# Reading a nanobody's interface with a tRNA synthetase SAD domain protein

The surface this nanobody covered was a patch of short strands and surrounding loops, with hydrophobic side chains set among charged ones. It belongs to a threonyl/alanyl tRNA synthetase SAD domain-containing protein from Parabasalia, and the sequence used may be just one domain.

Target: MSHKNYDPPMHTTEHILNRTMDNIFKCGRSIGTHLEKKKSKCDYPLNRDLTPEEKKLIENTVNGVLAKNLEVKAIFLPPAEAAKLVDISKLPEGATDADIRIIQIGDYDNCACIGPHVAKTGDIKGRFKITSTSLEQNGICRIRWTCK

Starting nanobody (VHH): QVQLVESGGGLVQAGDSLRLSCAASGRTDNTAAMAWFRQAPGKEREFVAAIILIEEYTYYADSVRGRFTISKDNAKNTVNLRMNSLKSEDTAIYYCAAMEYGYRVGPKVEEEYDYWGQGTQVTVSS

Co-folded model of the target and the binder:
Amino acid sequence: MSHKNYDPPMHTTEHILNRTMDNIFKCGRSIGTHLEKKKSKCDYPLNRDLTPEEKKLIENTVNGVLAKNLEVKAIFLPPAEAAKLVDISKLPEGATDADIRIIQIGDYDNCACIGPHVAKTGDIKGRFKITSTSLEQNGICRIRWTCK
Amino acid sequence: QVQLVESGGGLVQAGDSLRLSCAASGRTDNTAAMAWFRQAPGKEREFVAAIILIEEYTYYADSVRGRFTISKDNAKNTVNLRMNSLKSEDTAIYYCAAMEYGYRVGPKVEEEYDYWGQGTQVTVSS
Repeated sequence: MSHKNYDPPMHTTEHILNRTMDNIFKCGRSIGTHLEKKKSKCDYPLNRDLTPEEKKLIENTVNGVLAKNLEVKAIFLPPAEAAKLVDISKLPEGATDADIRIIQIGDYDNCACIGPHVAKTGDIKGRFKITSTSLEQNGICRIRWTCK
Repeated sequence: QVQLVESGGGLVQAGDSLRLSCAASGRTDNTAAMAWFRQAPGKEREFVAAIILIEEYTYYADSVRGRFTISKDNAKNTVNLRMNSLKSEDTAIYYCAAMEYGYRVGPKVEEEYDYWGQGTQVTVSS
């Protein structure tokens, strides 16, 4: 929990990874994220590690989305409308009493978030790469990655 | 760390206007939102207004909507609360708060704010 360096390219890439993981495994978004310029990690409740083929599929999918140069924008929606795009049941108590800030990455992802992002996915000049994965205690699959 | 210093409080008459300012210093580049909360004697602290700093999108409690305006001043690294048509019910200590980036999505949610000022008293007499 030490230093959070909220780097917009890494943050936007993390959202793309989350959607990619949920599309492939139906596992939801990361339940433990740490973002740094040099290294990042995301945790997913998969109850297993990833195969080399799965790692490559994830890398290719995330990099494919980045290459589409999708628009990244913030929209503000009343809770009833936001619920059509994101799962608002996981938001903290009281957050659904007001308009919810949603980051849209083209038609690929919607996420409730107040962090900074790039304007377009093509502004991210690196390639997404999984550096390692591991099965942690409690069935958590940890993905360590970079975007250089 | 972020330090917040409120100013501009005072004693005014009902119907008057008053402007509060909150100066932020320290490591402010990781701040996602700033807000005002208030606490009247014998009551719990309640949300007043908030602003998402990047988009300057604003939130207001129903009791102040249309009367209060929150805004930011990038040149001075401050957030202001302009309070018009003040009522005796607005009497309270007003606190500035700041929220860091992260998994936070509730600008009205008191528990999601990381840094707090010492507060400034606003007293509205009838």

Every structure and every shift in binding described here was predicted, and none was measured. Numbering runs sequentially along each chain, with no antibody scheme. Each variant was made from, and compared with, the best design so far, called the template.

## CDR1 beside target I114

A32R replaced a CDR1 alanine that only grazed target I114. By the model, the variant was far less likely to bind. It could not be placed reliably on the target, so there were no new contacts to read. A long, charged side chain probably fitted poorly in a small space beside a hydrophobic residue.

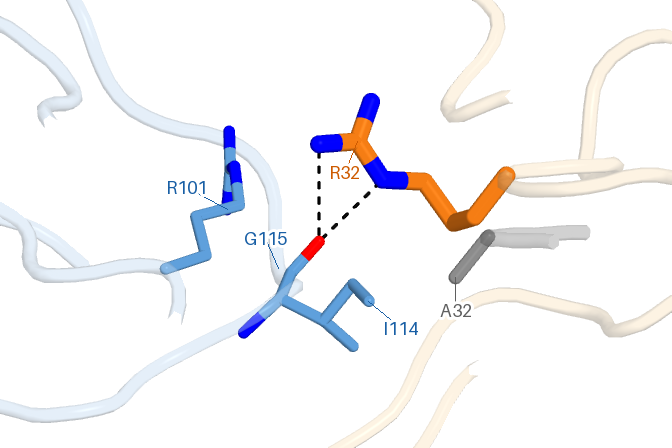
A32R near target R101, I114 and G115, with the old side chain in gray, the new one in orange and target residues in blue. These views use one predicted model apiece and draw its polar contacts as dashes; some don't hold up in repeat predictions, and the text doesn't count them.

## CDR2 against target F76 and R101

E55Y changed a glutamate that lay against target F76 and formed a salt bridge with target R101. The predicted chance of binding fell sharply, and no dependable complex emerged. Tyrosine can stack with phenylalanine, but it lacks the negative charge that the arginine probably needed.

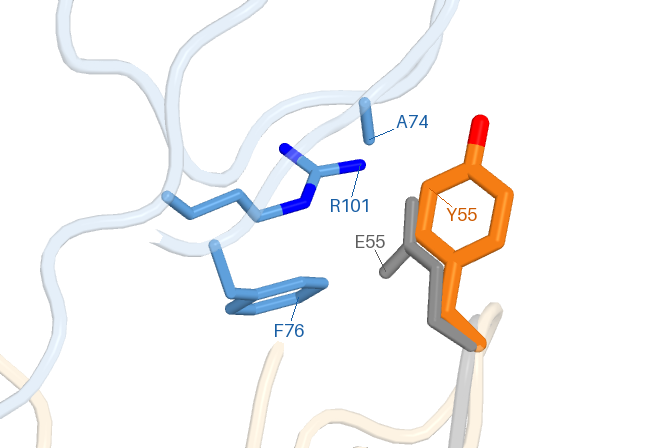
E55Y, laid onto the earlier design's pose, with target A74, F76 and R101.

E55V put a small, branched hydrophobe in place of the same glutamate beside target F76 and R101. This variant was also far less likely to bind, by the model, and its position was uncertain. Since a smaller residue failed too, lost charge seemed a better explanation than bulk.

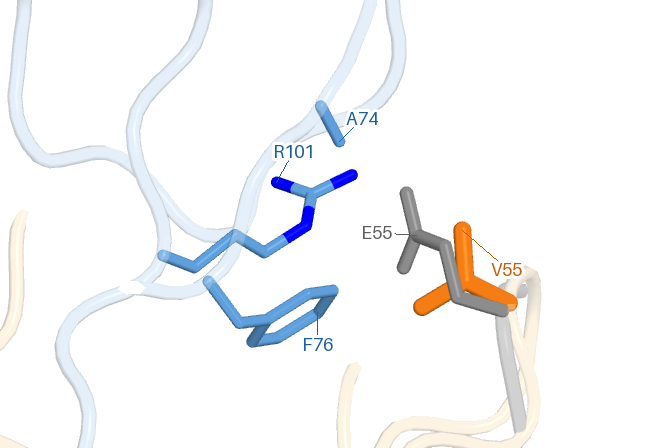
E55V, superimposed on the earlier design's pose, with target A74, F76 and R101.

E55D shortened that glutamate by one methylene. The model rated the variant more likely to bind, and it became the template. Aspartate kept both the contact with target F76 and the salt bridge to R101, so the contacts alone did not explain the gain. A shorter acid may give up less flexibility on pairing.

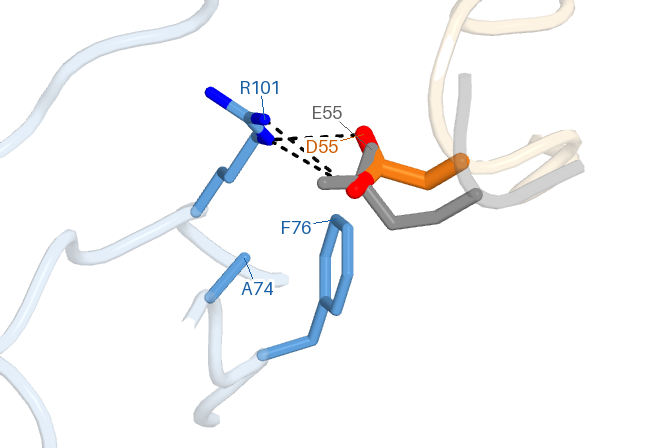
E55D with target A74, F76 and R101.

D55W exchanged the new aspartate, still paired with target R101 and touching F76, for a large indole. Binding became far less likely in the prediction, with no trustworthy arrangement of the two chains. All three uncharged replacements had now fared badly, which suggested that the position needed an acid.

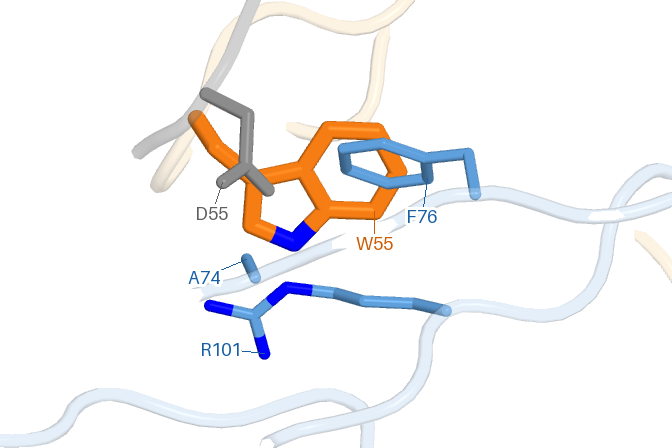
D55W beside target A74, F76 and R101.

## CDR3 along the target loop from L91 to A95

G106S added a side chain to a glycine that brushed target A95. The variant was less likely to bind, by the model. Serine settled against A95, but binder V105 lost its contact with target P92. A small rearrangement of the loop may have cost more than the new contact returned.

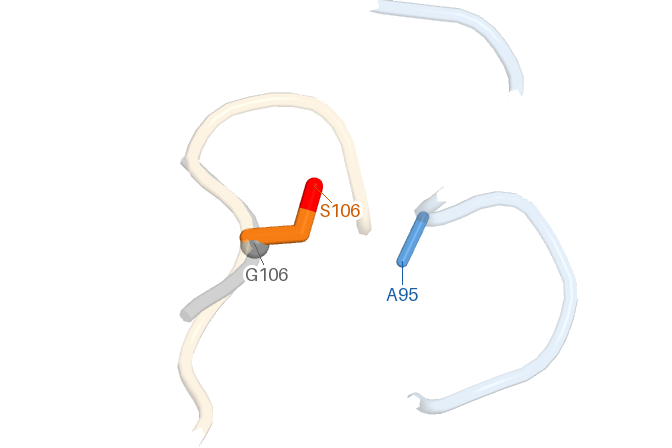
G106S next to target A95.

R104I/V105A changed two neighbors: the arginine had lightly touched target I114, while the valine had rested on L91, P92 and A112. The predicted likelihood of binding stayed about the same, and the template was kept. Isoleucine reached target L91, whereas alanine only skimmed P92, A95 and I114. Packing gained at one position may have offset packing lost at the other.

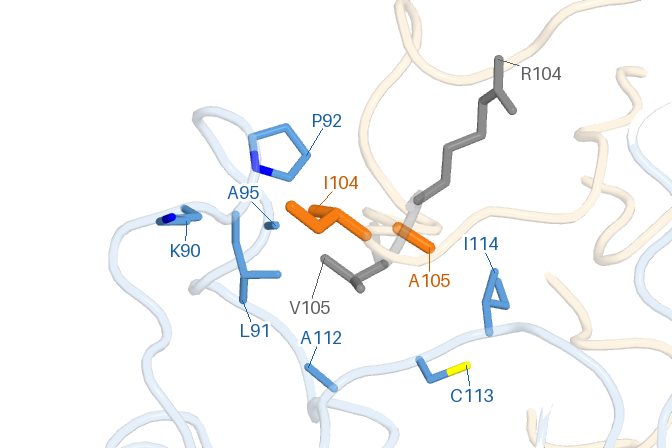
R104I/V105A among target K90, L91, P92, A95, A112, C113 and I114.

## Around the target's N-terminus and I114 loop

R27Y replaced a CDR1 arginine that leaned on target H3. The model found the variant about as likely to bind, and it was not carried forward. Tyrosine held no steady contact, while binder D29 met target N5 and binder Y103 hydrogen-bonded to target E14. The H3 contact appeared to be replaceable.

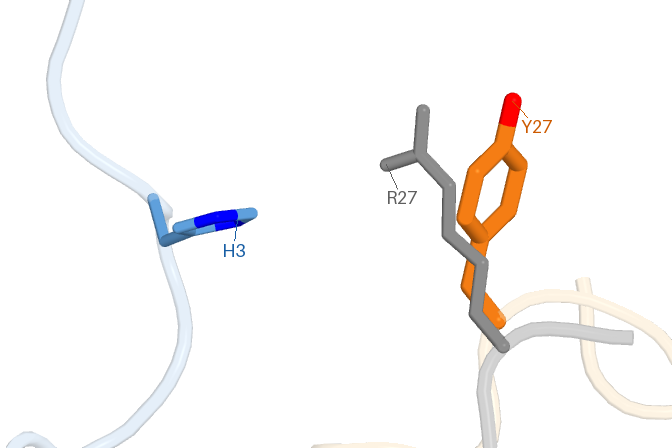
R27Y with target H3.

P107M altered a CDR3 proline that had no consistent contact with the target. Binding was more likely, by the model, so M107 joined D55 in the template. Methionine lay against target I114, as did binder R104, and binder G102 gained a backbone-to-backbone hydrogen bond with the same residue. Binder V109 picked up target P92, while binder V105 let go of P92 and A112. A flexible hydrophobe suits an isoleucine surface, although removing proline may also have let the loop settle differently.

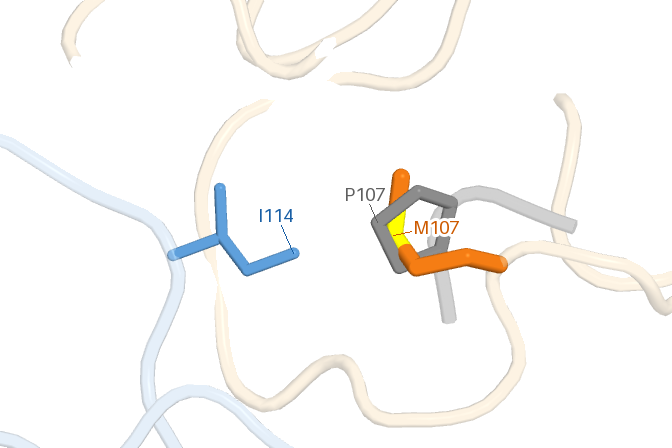
P107M beside target I114.

Y101K swapped out a CDR3 tyrosine that spanned target Y6, I114, G115 and P116. The modelled odds of binding hardly moved, and tyrosine stayed. Lysine kept the contact with target P116 and made a salt bridge to D7, but binder N30 lost its hydrogen bonds to the backbone of target K4 and Y6. The new charge pair may have roughly balanced the losses.

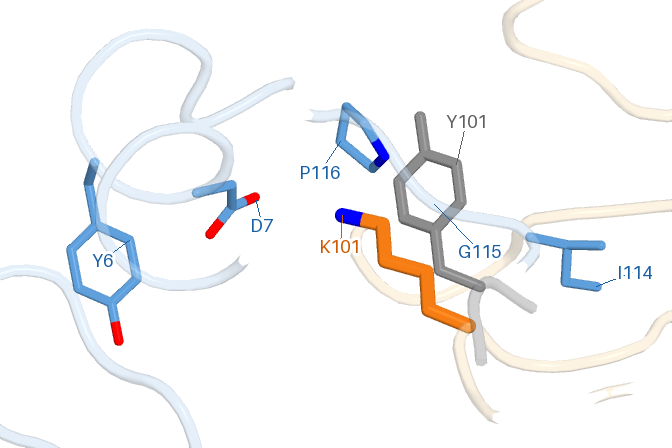
Y101K with target Y6, D7, I114, G115 and P116.

## CDR2 and CDR3 around target A95 to D99

Y57A/G106P removed a CDR2 tyrosine that touched target F76 and D99 and hydrogen-bonded to the latter, along with the glycine that grazed A95. By the model, this pair was far less likely to bind, and it gave no reliable complex. Either losing the tyrosine or stiffening CDR3 could have been responsible, since neither change was tried alone.

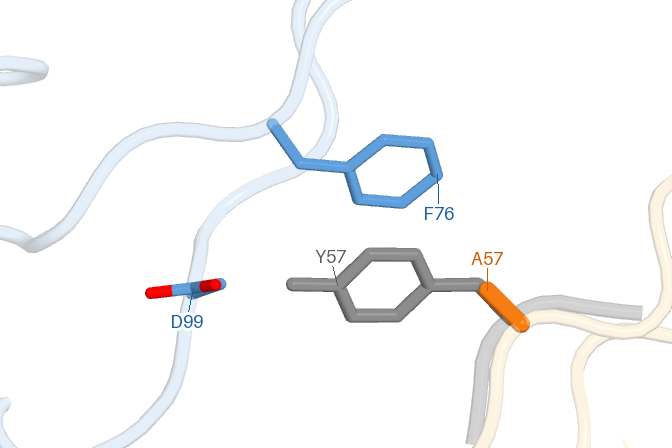
Y57A, with the variant laid onto the earlier design's pose, near target F76 and D99.

G106W put the largest side chain on that same glycine at the edge of target A95. The variant came out about as likely to bind in the model, and was not kept. Tryptophan contacted target I88, L91, P92, A95 and I100, and binder Y103 gained contacts with target E14, H15 and C113. However, binder N30 lost its hydrogen bonds to the target backbone, and binder R104 came off target I114. There was evidently room for bulk, but filling it may have shifted other parts of the interface.

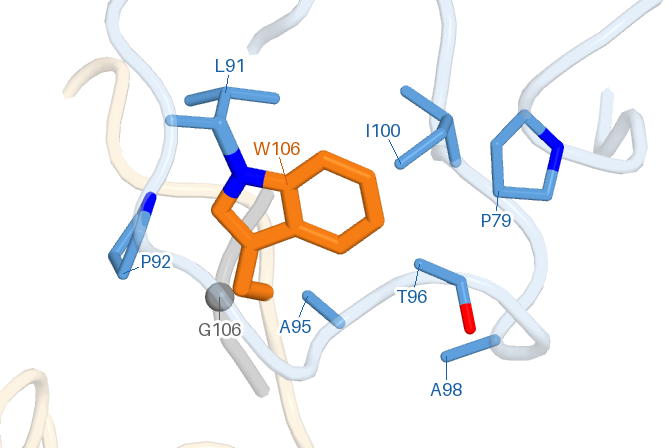
G106W among target P79, L91, P92, A95, T96, A98 and I100.

Y59K replaced a CDR2 tyrosine that covered target A98 and D99 and hydrogen-bonded to the D99 backbone. The model judged binding less likely. Lysine formed a salt bridge with target D99, but neither it nor binder K108 now rested on target A98, and binder D55 left target F76. The charge pair probably could not make up for the ring's packing and its hydrogen bond.

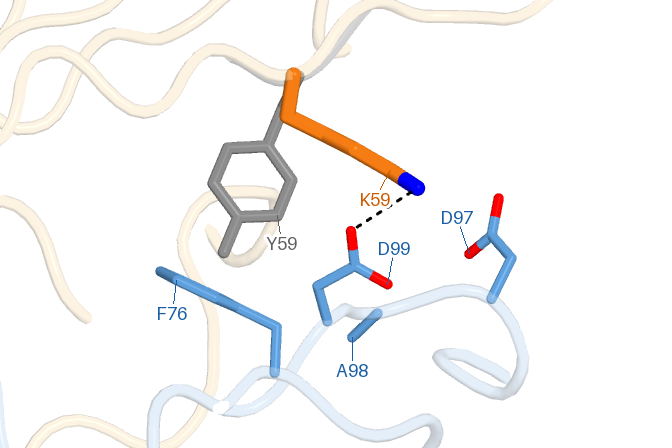
Y59K with target F76, D97, A98 and D99.

## CDR1 and CDR3 near target A112 and I114

T31I/A32G changed a threonine with no steady target contact and an alanine that, in this template, sat against target I114. The variant was far more likely to bind, by the model, and both changes entered the template. Isoleucine had no stable target partner either, glycine only brushed I114, and binder E112 gained a salt bridge to target K90. The local contacts did not explain so large a gain. The loops may have seated differently, but neither change could be credited alone.

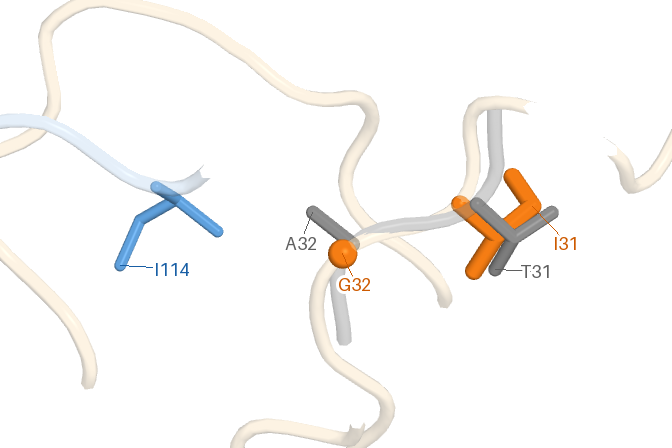
T31I/A32G near target I114.

R104Y replaced an arginine that lay on target I114 and shared a backbone-to-backbone hydrogen bond with target A112. This made binding less likely in the prediction. Tyrosine kept only a glancing contact with A112. Binder Y103 traded target D87 and A112 for E14 and H15, and binder R27 lost its packing on target H3. The ring probably pulled this stretch of CDR3 out of its backbone pairing.

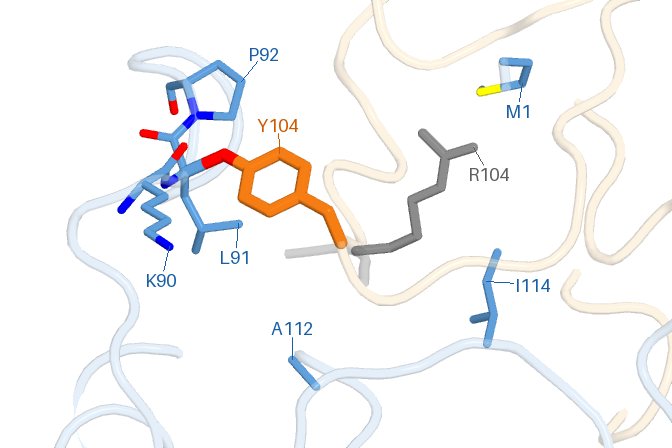
R104Y with target M1, K90, L91, P92, A112 and I114.

V105F/G106S changed a valine nestled among target I88, K90, L91 and I100, and a glycine just touching L91. The model saw little difference in the likelihood of binding, so the template stood. Phenylalanine met target K90 and A112, while serine skimmed L91, A95 and A98. Binder Y103 left target D87 and A112 for hydrogen bonds to E14 and N18, and binder R104 lost its backbone bond to target A112. These exchanges may have cancelled out. G106S alone had hurt an earlier template, but the different background left it unclear whether phenylalanine compensated.

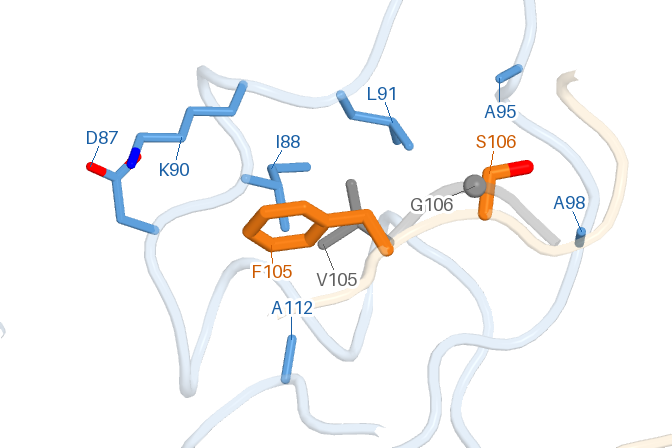
V105F/G106S among target D87, I88, K90, L91, A95, A98 and A112.

## The whole interface

The best design carried T31I/A32G/E55D/P107M. By the model, it was far more likely to bind than the starting nanobody, and its interface was predicted with confidence.

Best design: QVQLVESGGGLVQAGDSLRLSCAASGRTDNIGAMAWFRQAPGKEREFVAAIILIDEYTYYADSVRGRFTISKDNAKNTVNLRMNSLKSEDTAIYYCAAMEYGYRVGMKVEEEYDYWGQGTQVTVSS

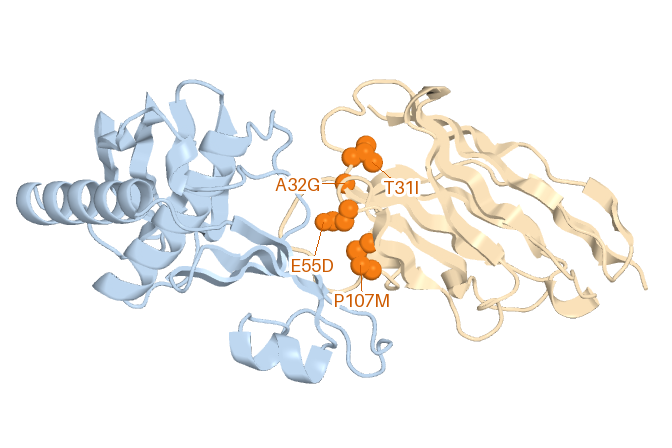
The whole final complex, with the target in pale blue, the binder in pale orange and side chains that differ from the start as orange spheres.

In CDR2, the predictions favored an acid at binder position 55, preferably aspartate, facing target R101. Around it, binder I52, Y57 and Y59 covered target F76, A98 and D99, with the tyrosines supplying both packing and hydrogen bonds.

In CDR3, they favored methionine over proline at 107, and a loop in which binder G102 and R104 paired with the backbone of target I114 and A112. Binder Y101 and V105 provided hydrophobic contact, although both were replaced in variants that came out about even. In CDR1, they favored isoleucine at 31 together with glycine at 32.

The predictions argued against uncharged residues at binder position 55, arginine at 32, lysine at 59, tyrosine at 104, G106S alone and the Y57A/G106P pair. Extra packing or a new salt bridge did not reliably improve predicted binding when contacts elsewhere were lost in exchange.